A tyrosine that projects from a helix and meets three phenylalanines of the starting binder marks the site on the target, a YbjN domain-containing protein from Streptococcus. All structures and binding outcomes here come from computation, not experiment.

Target sequence: MEELEKLNQDFQQLLVQNDFPMKVSFNDNQWLYQGKLEISDYHILDFAISFRKIGMLEGAICQIIFNNVGFCKSYEKRGEWLEFLNQLNVEMGLYYYLGLENDGRIFARHITKVHHDVQMIYDLLNEGANVMVYVIEQMEEKFGPIVSF

Starting 92-residue minibinder: MDYETWMAFYNNPTPEIEELALELYREYAALYARSRDPRERAAYLQDARQYKFLYGFIKFLRRREEEGGGKYHGRFYPALSEEEFRRYRRRR

Folding the sequences together gives this model.
């Protein structure tokens, strides 16, 4: 509890110092930070960062997720999408993983253990945003334009 | 490849760093081709894949800089109601 509270205080301070706008909430022993990333007028990602303490674990579990990165419109194309995403996952494997939901939505997720280094989490988010722009370009090259839904 | 190395390349996307990423990809690909130890092969292949991706990513970042954009053009916004989001965008 105190360890998680200090992580949250440090991360909030870091966001304020960088004029980085996020919505903050606390539920179920989890600090949740939410925001939007505008790729274009027609493509806006939701993203979130969470800090959760699990049992006697030192530090906290941190999850960074980008939602609505892409969309597999057709069940018939699902195999091609999974192959494409698997190739990217093999190449990017240590930092962000791409997943295809049952409804066709594509997300990117990073899960790590964090003790004190909230700067690393902030850096991962910003670098991740640039990786998402790059990955979206590759998706559009292969599957056509991704239009906001 | 470790996170510090990845971030060093990401933060410094120069022509020299792009070329270095390509050279490291080729070096690890060659090590993979020559190695006979399964554990070494797995490690070399992973590094080769990561440097190949990083090479493409650095080229992308450089192209965006040439187009006047730098690393990223999009905007971060807090998660807001639809009404609040429209107001926030107007204020900048």
């Amino acid at each position: 509890m105190e360890e998680l509270e200090k992580l949250n205080q440090d991360f909030q301070q870091l966001l304020v110092q960088n004029d980085f706008p996020m919505k903050v909430s606390f539920n179920d022993n989890q600090w949740l930070y939410q925001g939007k990333l505008e790729i274009s007028d027609y493509h806006i990602l939701d993203f979130a960062i969470s800090f959760r303490k699990i049992g006697m674990l030192e530090g906290a579990i941190c999850q960074i997720i980008f939602n609505n990165v892409g969309f597999c419109k057709s069940y018939e194309k699902r195999g091609e999408w999974l192959e494409f995403l698997n190739q990217l996952n093999v190449e990017m494997g240590l930092y962000y993983y791409l997943g295809l939901e049952n409804d066709g939505r594509i997300f990117a997720r990073h899960i790590t253990k964090v003790h004190h280094d909230v700067q690393m989490i902030y850096d991962l988010l910003n670098e991740g945003a640039n990786v998402m722009v790059y990955v979206i370009e590759q998706m559009e090259e292969k599957f056509g334009p991704i239009v906001s839904f | 490849m470790d996170y510090e190395t990845w971030m060093a390349f990401y933060n410094n996307p120069t022509p020299e760093i792009e070329e270095l990423a390509l050279e490291l990809y080729r070096e690890y690909a060659a090590l993979y081709a020559r190695s006979r130890d399964p554990r070494e092969r797995a490690a070399y292949l992973q590094d080769a894949r990561q440097y190949k991706f990083l090479y493409g990513f650095i080229k992308f970042l450089r192209r965006r800089e040439e187009e006047g954009g730098g690393k990223y053009h999009g905007r971060f916004y807090p998660a807001l109601s639809e009404e609040e989001f429209r107001r926030y965008r107007r204020r900048r």

That tyrosine, target Tyr134, faces Phe53, Phe57 and Phe60 on the binder's third helix. The binder's first helix lies against target Tyr95 and Glu127, and its short strand pairs with the target strand at Lys36 and Glu38. Each variant is made from, and compared with, the best design so far, called the parent.

Gly74Met is predicted to bind better. In the loop before the binder's strand, glycine only grazes target Glu38, whereas methionine reaches target Leu37, Ala129, Asn130 and Val133. Its flexible, nonpolar side chain probably fills a largely hydrophobic space between the target's strand and helix. Nearby, binder Lys71 and Tyr72 gain polar contacts with target Glu140. This variant becomes the parent.

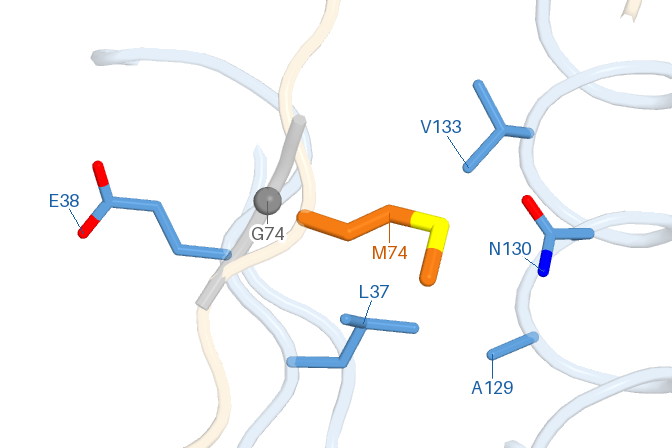
Gly74Met, with the old side chain in gray, the new one in orange, and target residues including Leu37, Ala129 and Val133 in blue. The close-ups each come from a single predicted structure, whose polar contacts are dashed; the description keeps to bonds found in a majority of the models.

Met1Ile+Phe53Tyr+Arg63Asn is predicted to be deleterious. The binder's first residue loses its backbone hydrogen bond to target Tyr95. On the third helix, Tyr53 stays against target Glu91 and Tyr134 and adds Met92 and a hydrogen bond to Gln138, but leaves Leu88, Gly93 and Leu94. Binder Asn63, short and uncharged, gives up the salt bridge to target Glu137. Any of these changes could be responsible, and none is kept.

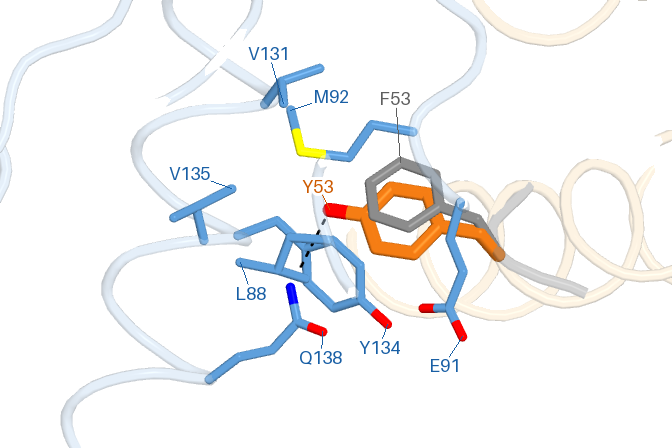
Phe53Tyr among target Leu88, Glu91, Met92, Tyr134 and Gln138.

Phe57Val+Met74Ser is expected to be a far weaker binder. Phe57 spans target Asn130, Val131 and Tyr134, but valine reaches only Tyr134. Binder Ser74 touches target Ala129 and hydrogen-bonds to Asn130, while losing Leu37 and Val133. Both substitutions remove nonpolar bulk, which the new hydrogen bond apparently cannot repay, though their separate costs are unknown. The parent stands.

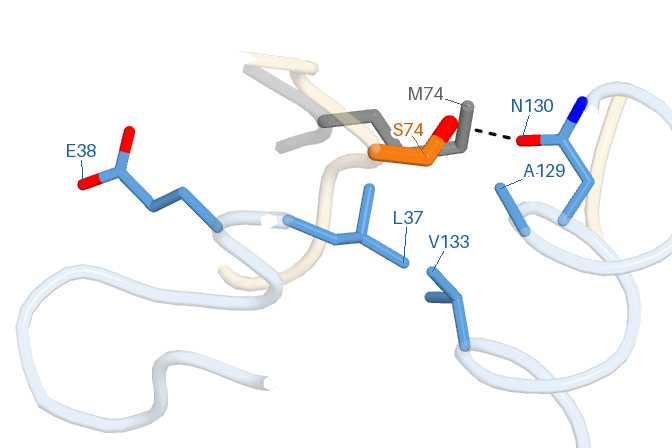
Met74Ser beside target Leu37, Ala129, Asn130 and Val133.

Tyr3Phe+Arg89Glu is predicted to be neutral. On the first helix, Phe3 preserves the contacts with target Tyr95 and Leu124 and adds Met120, suggesting that the tyrosine hydroxyl contributes little. On the fourth helix, charge reversal at position 89 breaks a salt bridge to target Glu38. The two effects may be small or may cancel, and the variant is set aside.

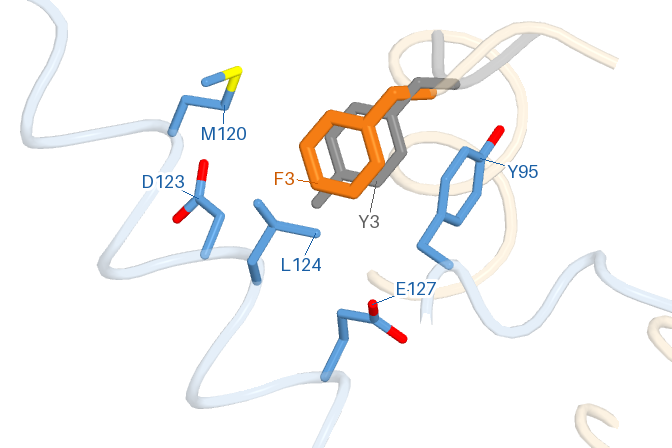
Tyr3Phe with target Tyr95, Met120 and Leu124.

With Tyr3Arg+Met7Gln, the design is predicted to bind better. Arg3 lies along target Tyr95 and Leu124 as the tyrosine does, touches Met120, and adds a salt bridge to Glu127. One turn along the binder helix, Gln7 hydrogen-bonds to the same glutamate, which methionine merely rests against. Polar partners plausibly suit this carboxylate better, although neither substitution is tested alone. Both are carried forward.

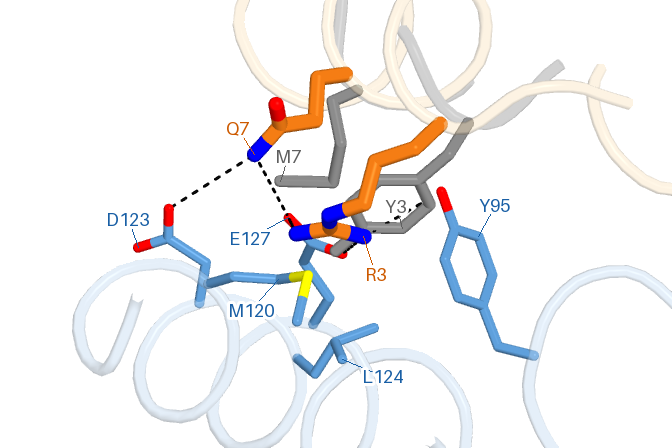
Tyr3Arg+Met7Gln facing target Tyr95, Met120, Leu124 and Glu127.

Tyr10Ile+Arg64Lys+Pro78Ala is predicted to be strongly deleterious. Binder Tyr10, on the first helix, and Arg64, on the third, both hydrogen-bond to target Asn130. Ile10 retains only the packing against target Glu127, and Lys64 pairs instead with target Glu137. In the binder's strand, Ala78 touches target Pro21 as proline does. Depriving the asparagine of two partners is a likely cause, but losing proline's rigidity may also matter. The parent is retained.

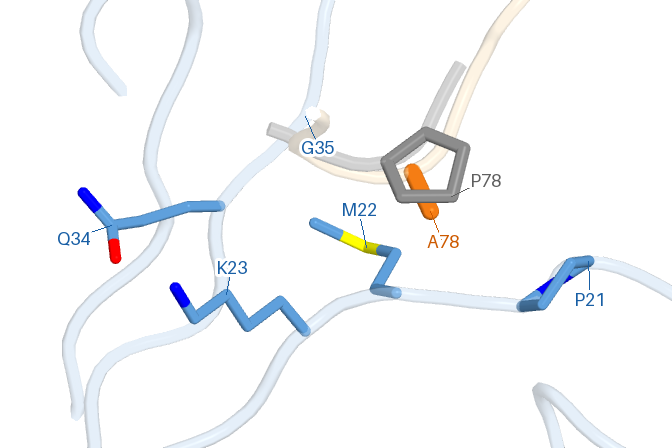
Pro78Ala near target Pro21, Met22 and Gln34.

Gln46Arg is predicted to bind about as well as the parent. Neither side chain holds a lasting contact with the target from this third-helix position, so the added charge seems to find no partner. Contacts shift elsewhere, including a new backbone hydrogen bond from binder Ala79 to target Gln34, without net benefit. The substitution is not adopted.

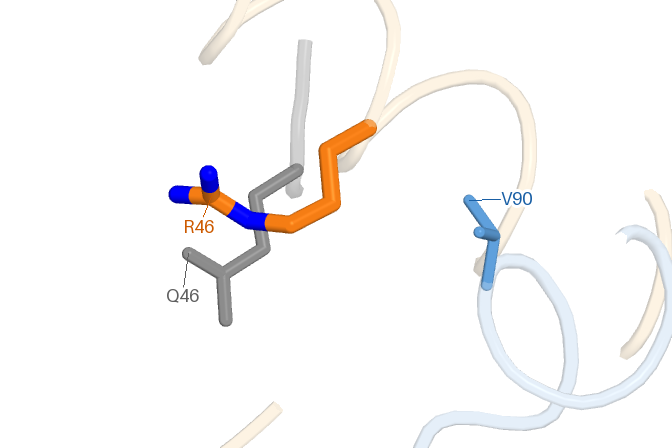
Gln46Arg and target Val90.

Gln50Asn+Phe76Tyr+Ala79Gly is expected to be a stronger binder. On the third helix, Asn50 hydrogen-bonds to the backbone of target Glu91, a residue that glutamine only brushes. In the strand, Tyr76 keeps the ring's contacts with target Phe20, Leu37 and Phe47 and exchanges Ala129 for Pro21. Just beyond it, Gly79 replaces packing against target Gln34 with a hydrogen bond between backbones. Binder Lys52 also gains a salt bridge to target Glu91. The added polar contacts may explain the gain, but no single substitution can be credited. All three enter the parent.

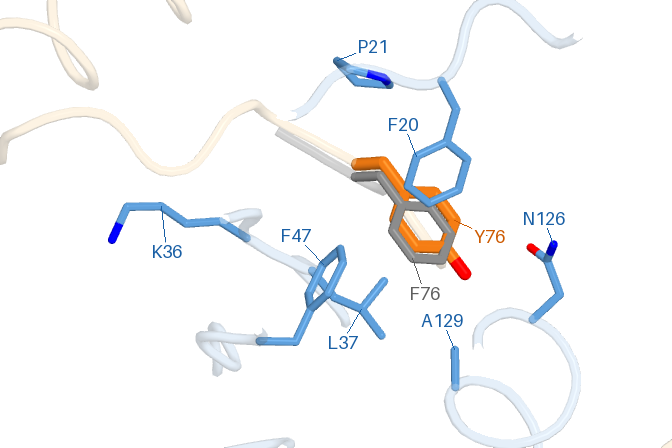
Phe76Tyr among target Phe20, Pro21, Leu37 and Phe47.

Phe57Ile+Arg64Tyr is predicted to bind far worse. Ile57 still touches target Val131 and Tyr134 but not Asn130, and binder Tyr64 loses arginine's hydrogen bond to that asparagine without finding another contact. As with valine, a branched aliphatic side chain at 57 may lack the ring's reach. However, the other variant altered at 64 also fares poorly, so either position could account for the loss. Both substitutions are dropped.

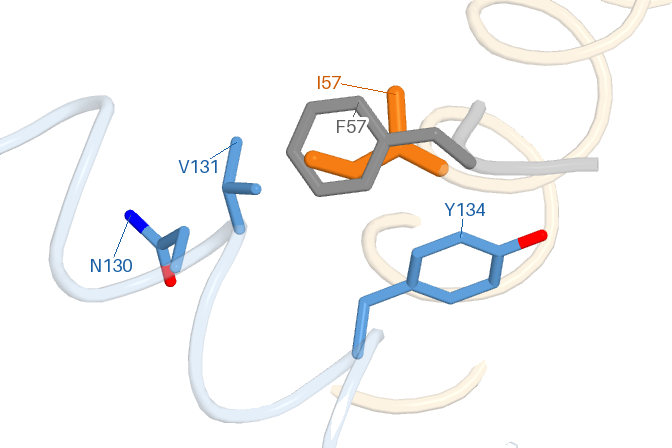
Phe57Ile opposite target Asn130, Val131 and Tyr134.

For Gln46Glu, the predicted effect is neutral. In the current parent, Gln46 hydrogen-bonds to the backbone of target Val90, whereas glutamate makes no persistent contact. Together with the arginine variant, this suggests that neither the bond nor the charge at 46 matters much. Glutamine stays.

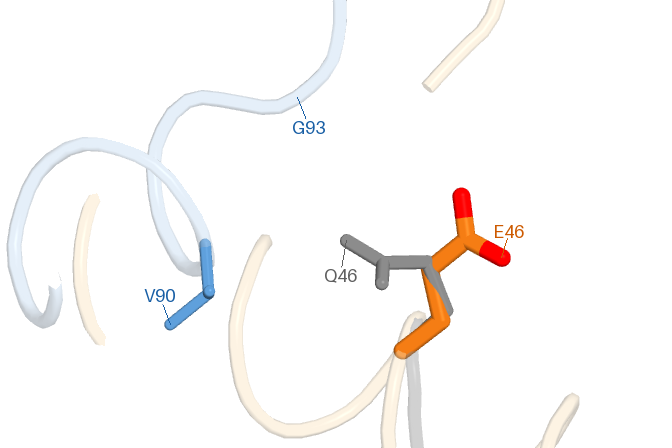
Gln46Glu with target Val90 and Gly93.

Tyr88Phe leaves predicted binding essentially unchanged. This fourth-helix position has no stable contact with the target with either ring, so removing the hydroxyl presumably takes nothing from the interface. The parent keeps its tyrosine.

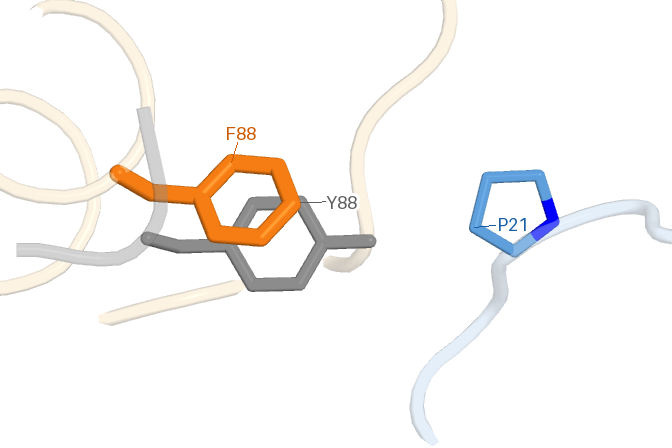
Tyr88Phe and target Pro21.

Phe60Glu is expected to give a weaker binder. The third-helix phenylalanine covers target Val133, Tyr134 and Glu137. Glutamate loses the valine and places its negative charge close to that of Glu137. Reduced nonpolar packing and charge repulsion probably both contribute, and the salt bridge from binder Lys52 to target Glu91 also disappears. Phe60 is retained.

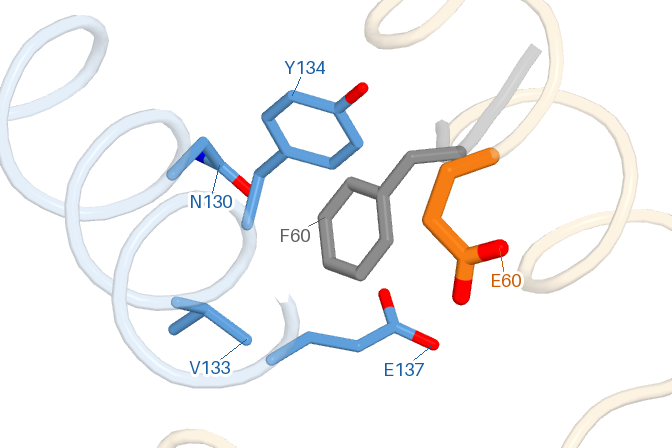
Phe60Glu facing target Val133, Tyr134 and Glu137.

Tyr77Gln is predicted to be deleterious. In the binder's strand, tyrosine rests on target Glu38 while its backbone pairs with Lys36. Glutamine keeps the pairing, touches the lysine and hydrogen-bonds to the glutamate, so its own contacts do not readily explain the result. Further along, however, binder Pro78 leaves target Met22 and binder Gly79 loses its bond to target Gln34, hinting that the ring helps seat this segment. The variant is discarded.

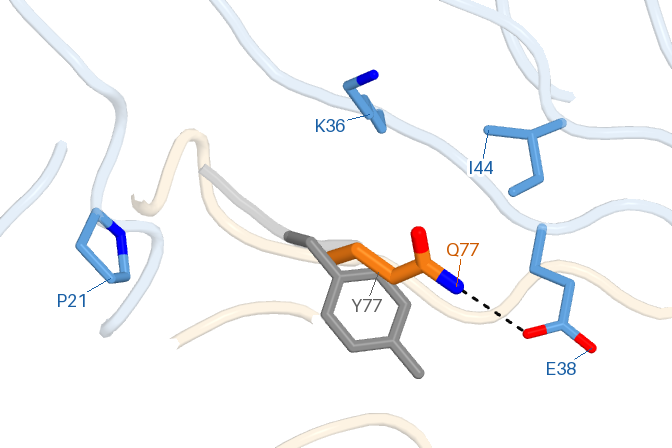
Tyr77Gln beside target Lys36, Glu38 and Ile44.

Lys52Tyr+Gly56Met+Gly79Glu is predicted to bind worse. On the third helix, Tyr52 forfeits the salt bridge to target Glu91, and Met56, like glycine, only skims target Tyr134. Binder Glu79 keeps the backbone bond to target Gln34 and gains packing on Lys23 and a salt bridge to Lys36, but sits near target Asp46. That repulsion or the lost bridge may outweigh the gains. The parent is unchanged.

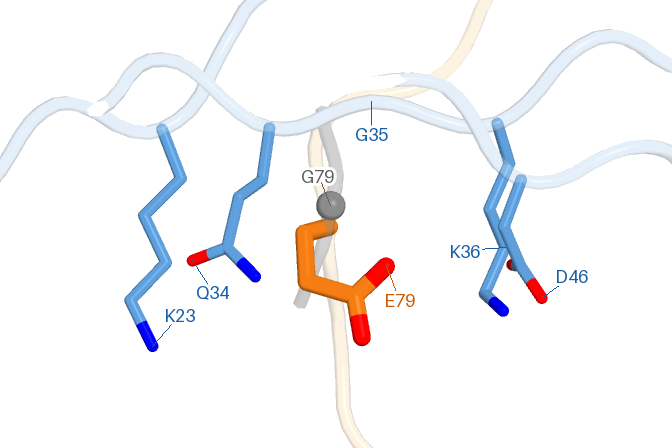
Gly79Glu among target Lys23, Gln34, Lys36 and Asp46.

A weaker binder is expected from Tyr76Gly. Removing the ring abolishes this strand position's packing against target Phe20, Pro21, Leu37 and Phe47. Glycine forms a backbone hydrogen bond to target Pro21, and binder Met74 picks up target Phe20, Phe47 and Leu125, but these apparently fail to replace an aromatic side chain in the hydrophobic cluster. Binder Lys71 and Tyr72 lose contacts too, and the substitution is not kept.

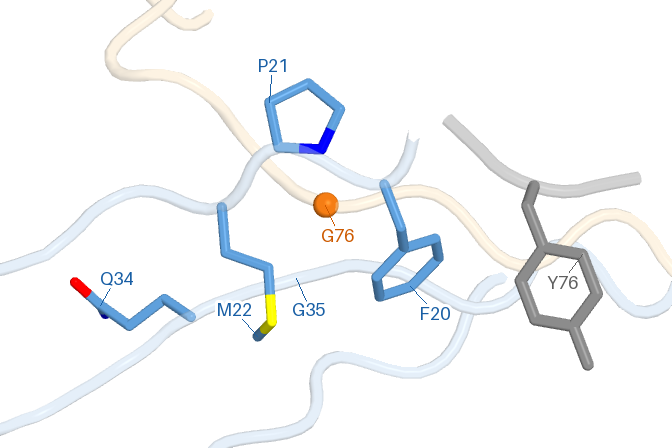
Tyr76Gly near target Phe20, Pro21 and Met22, with the old binder laid onto the new pose.

The best design overall is Tyr3Arg+Met7Gln+Gln50Asn+Gly74Met+Phe76Tyr+Ala79Gly. It is predicted to bind far better than the starting design, and its interface is modelled with confidence.

Final sequence: MDRETWQAFYNNPTPEIEELALELYREYAALYARSRDPRERAAYLQDARNYKFLYGFIKFLRRREEEGGGKYHMRYYPGLSEEEFRRYRRRR

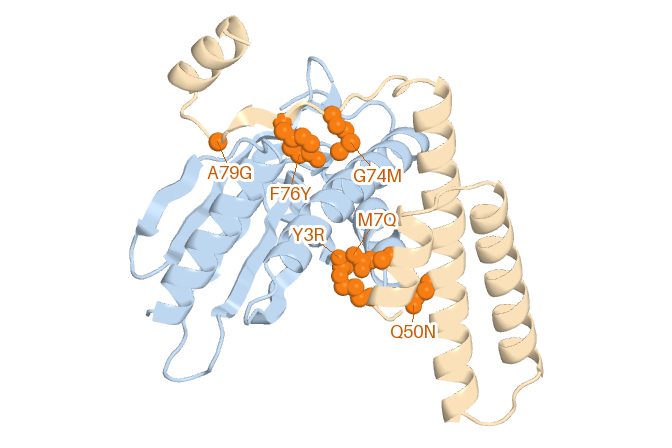
The whole final complex, with the target in pale blue, the binder in pale orange, and side chains that differ from the start as orange spheres.

Against this target, the predictions favor large nonpolar or aromatic side chains in two regions. In and beside the paired strand, binder Met74 reaches between target Leu37 and Val133, a ring at binder position 76 meets target Phe20 and Phe47, and binder Tyr77 covers target Glu38. Single substitutions support all three. On the third helix, binder Phe53, Phe57 and Phe60 surround target Tyr134, although only Phe60 is tested alone.

Around these regions, the predictions favor matched polar partners, on the evidence of combined substitutions: binder Arg3 and Gln7 for target Glu127, binder Tyr10 and Arg64 for target Asn130, and binder Asn50 and Lys52 for target Glu91. Binder positions 46 and 88 tolerate the changes tried. The predictions disfavor shrinking the nonpolar anchors, trading their packing for a lone hydrogen bond, removing the partners of target Asn130, and placing an acidic side chain beside target Glu137 or, less certainly, Asp46.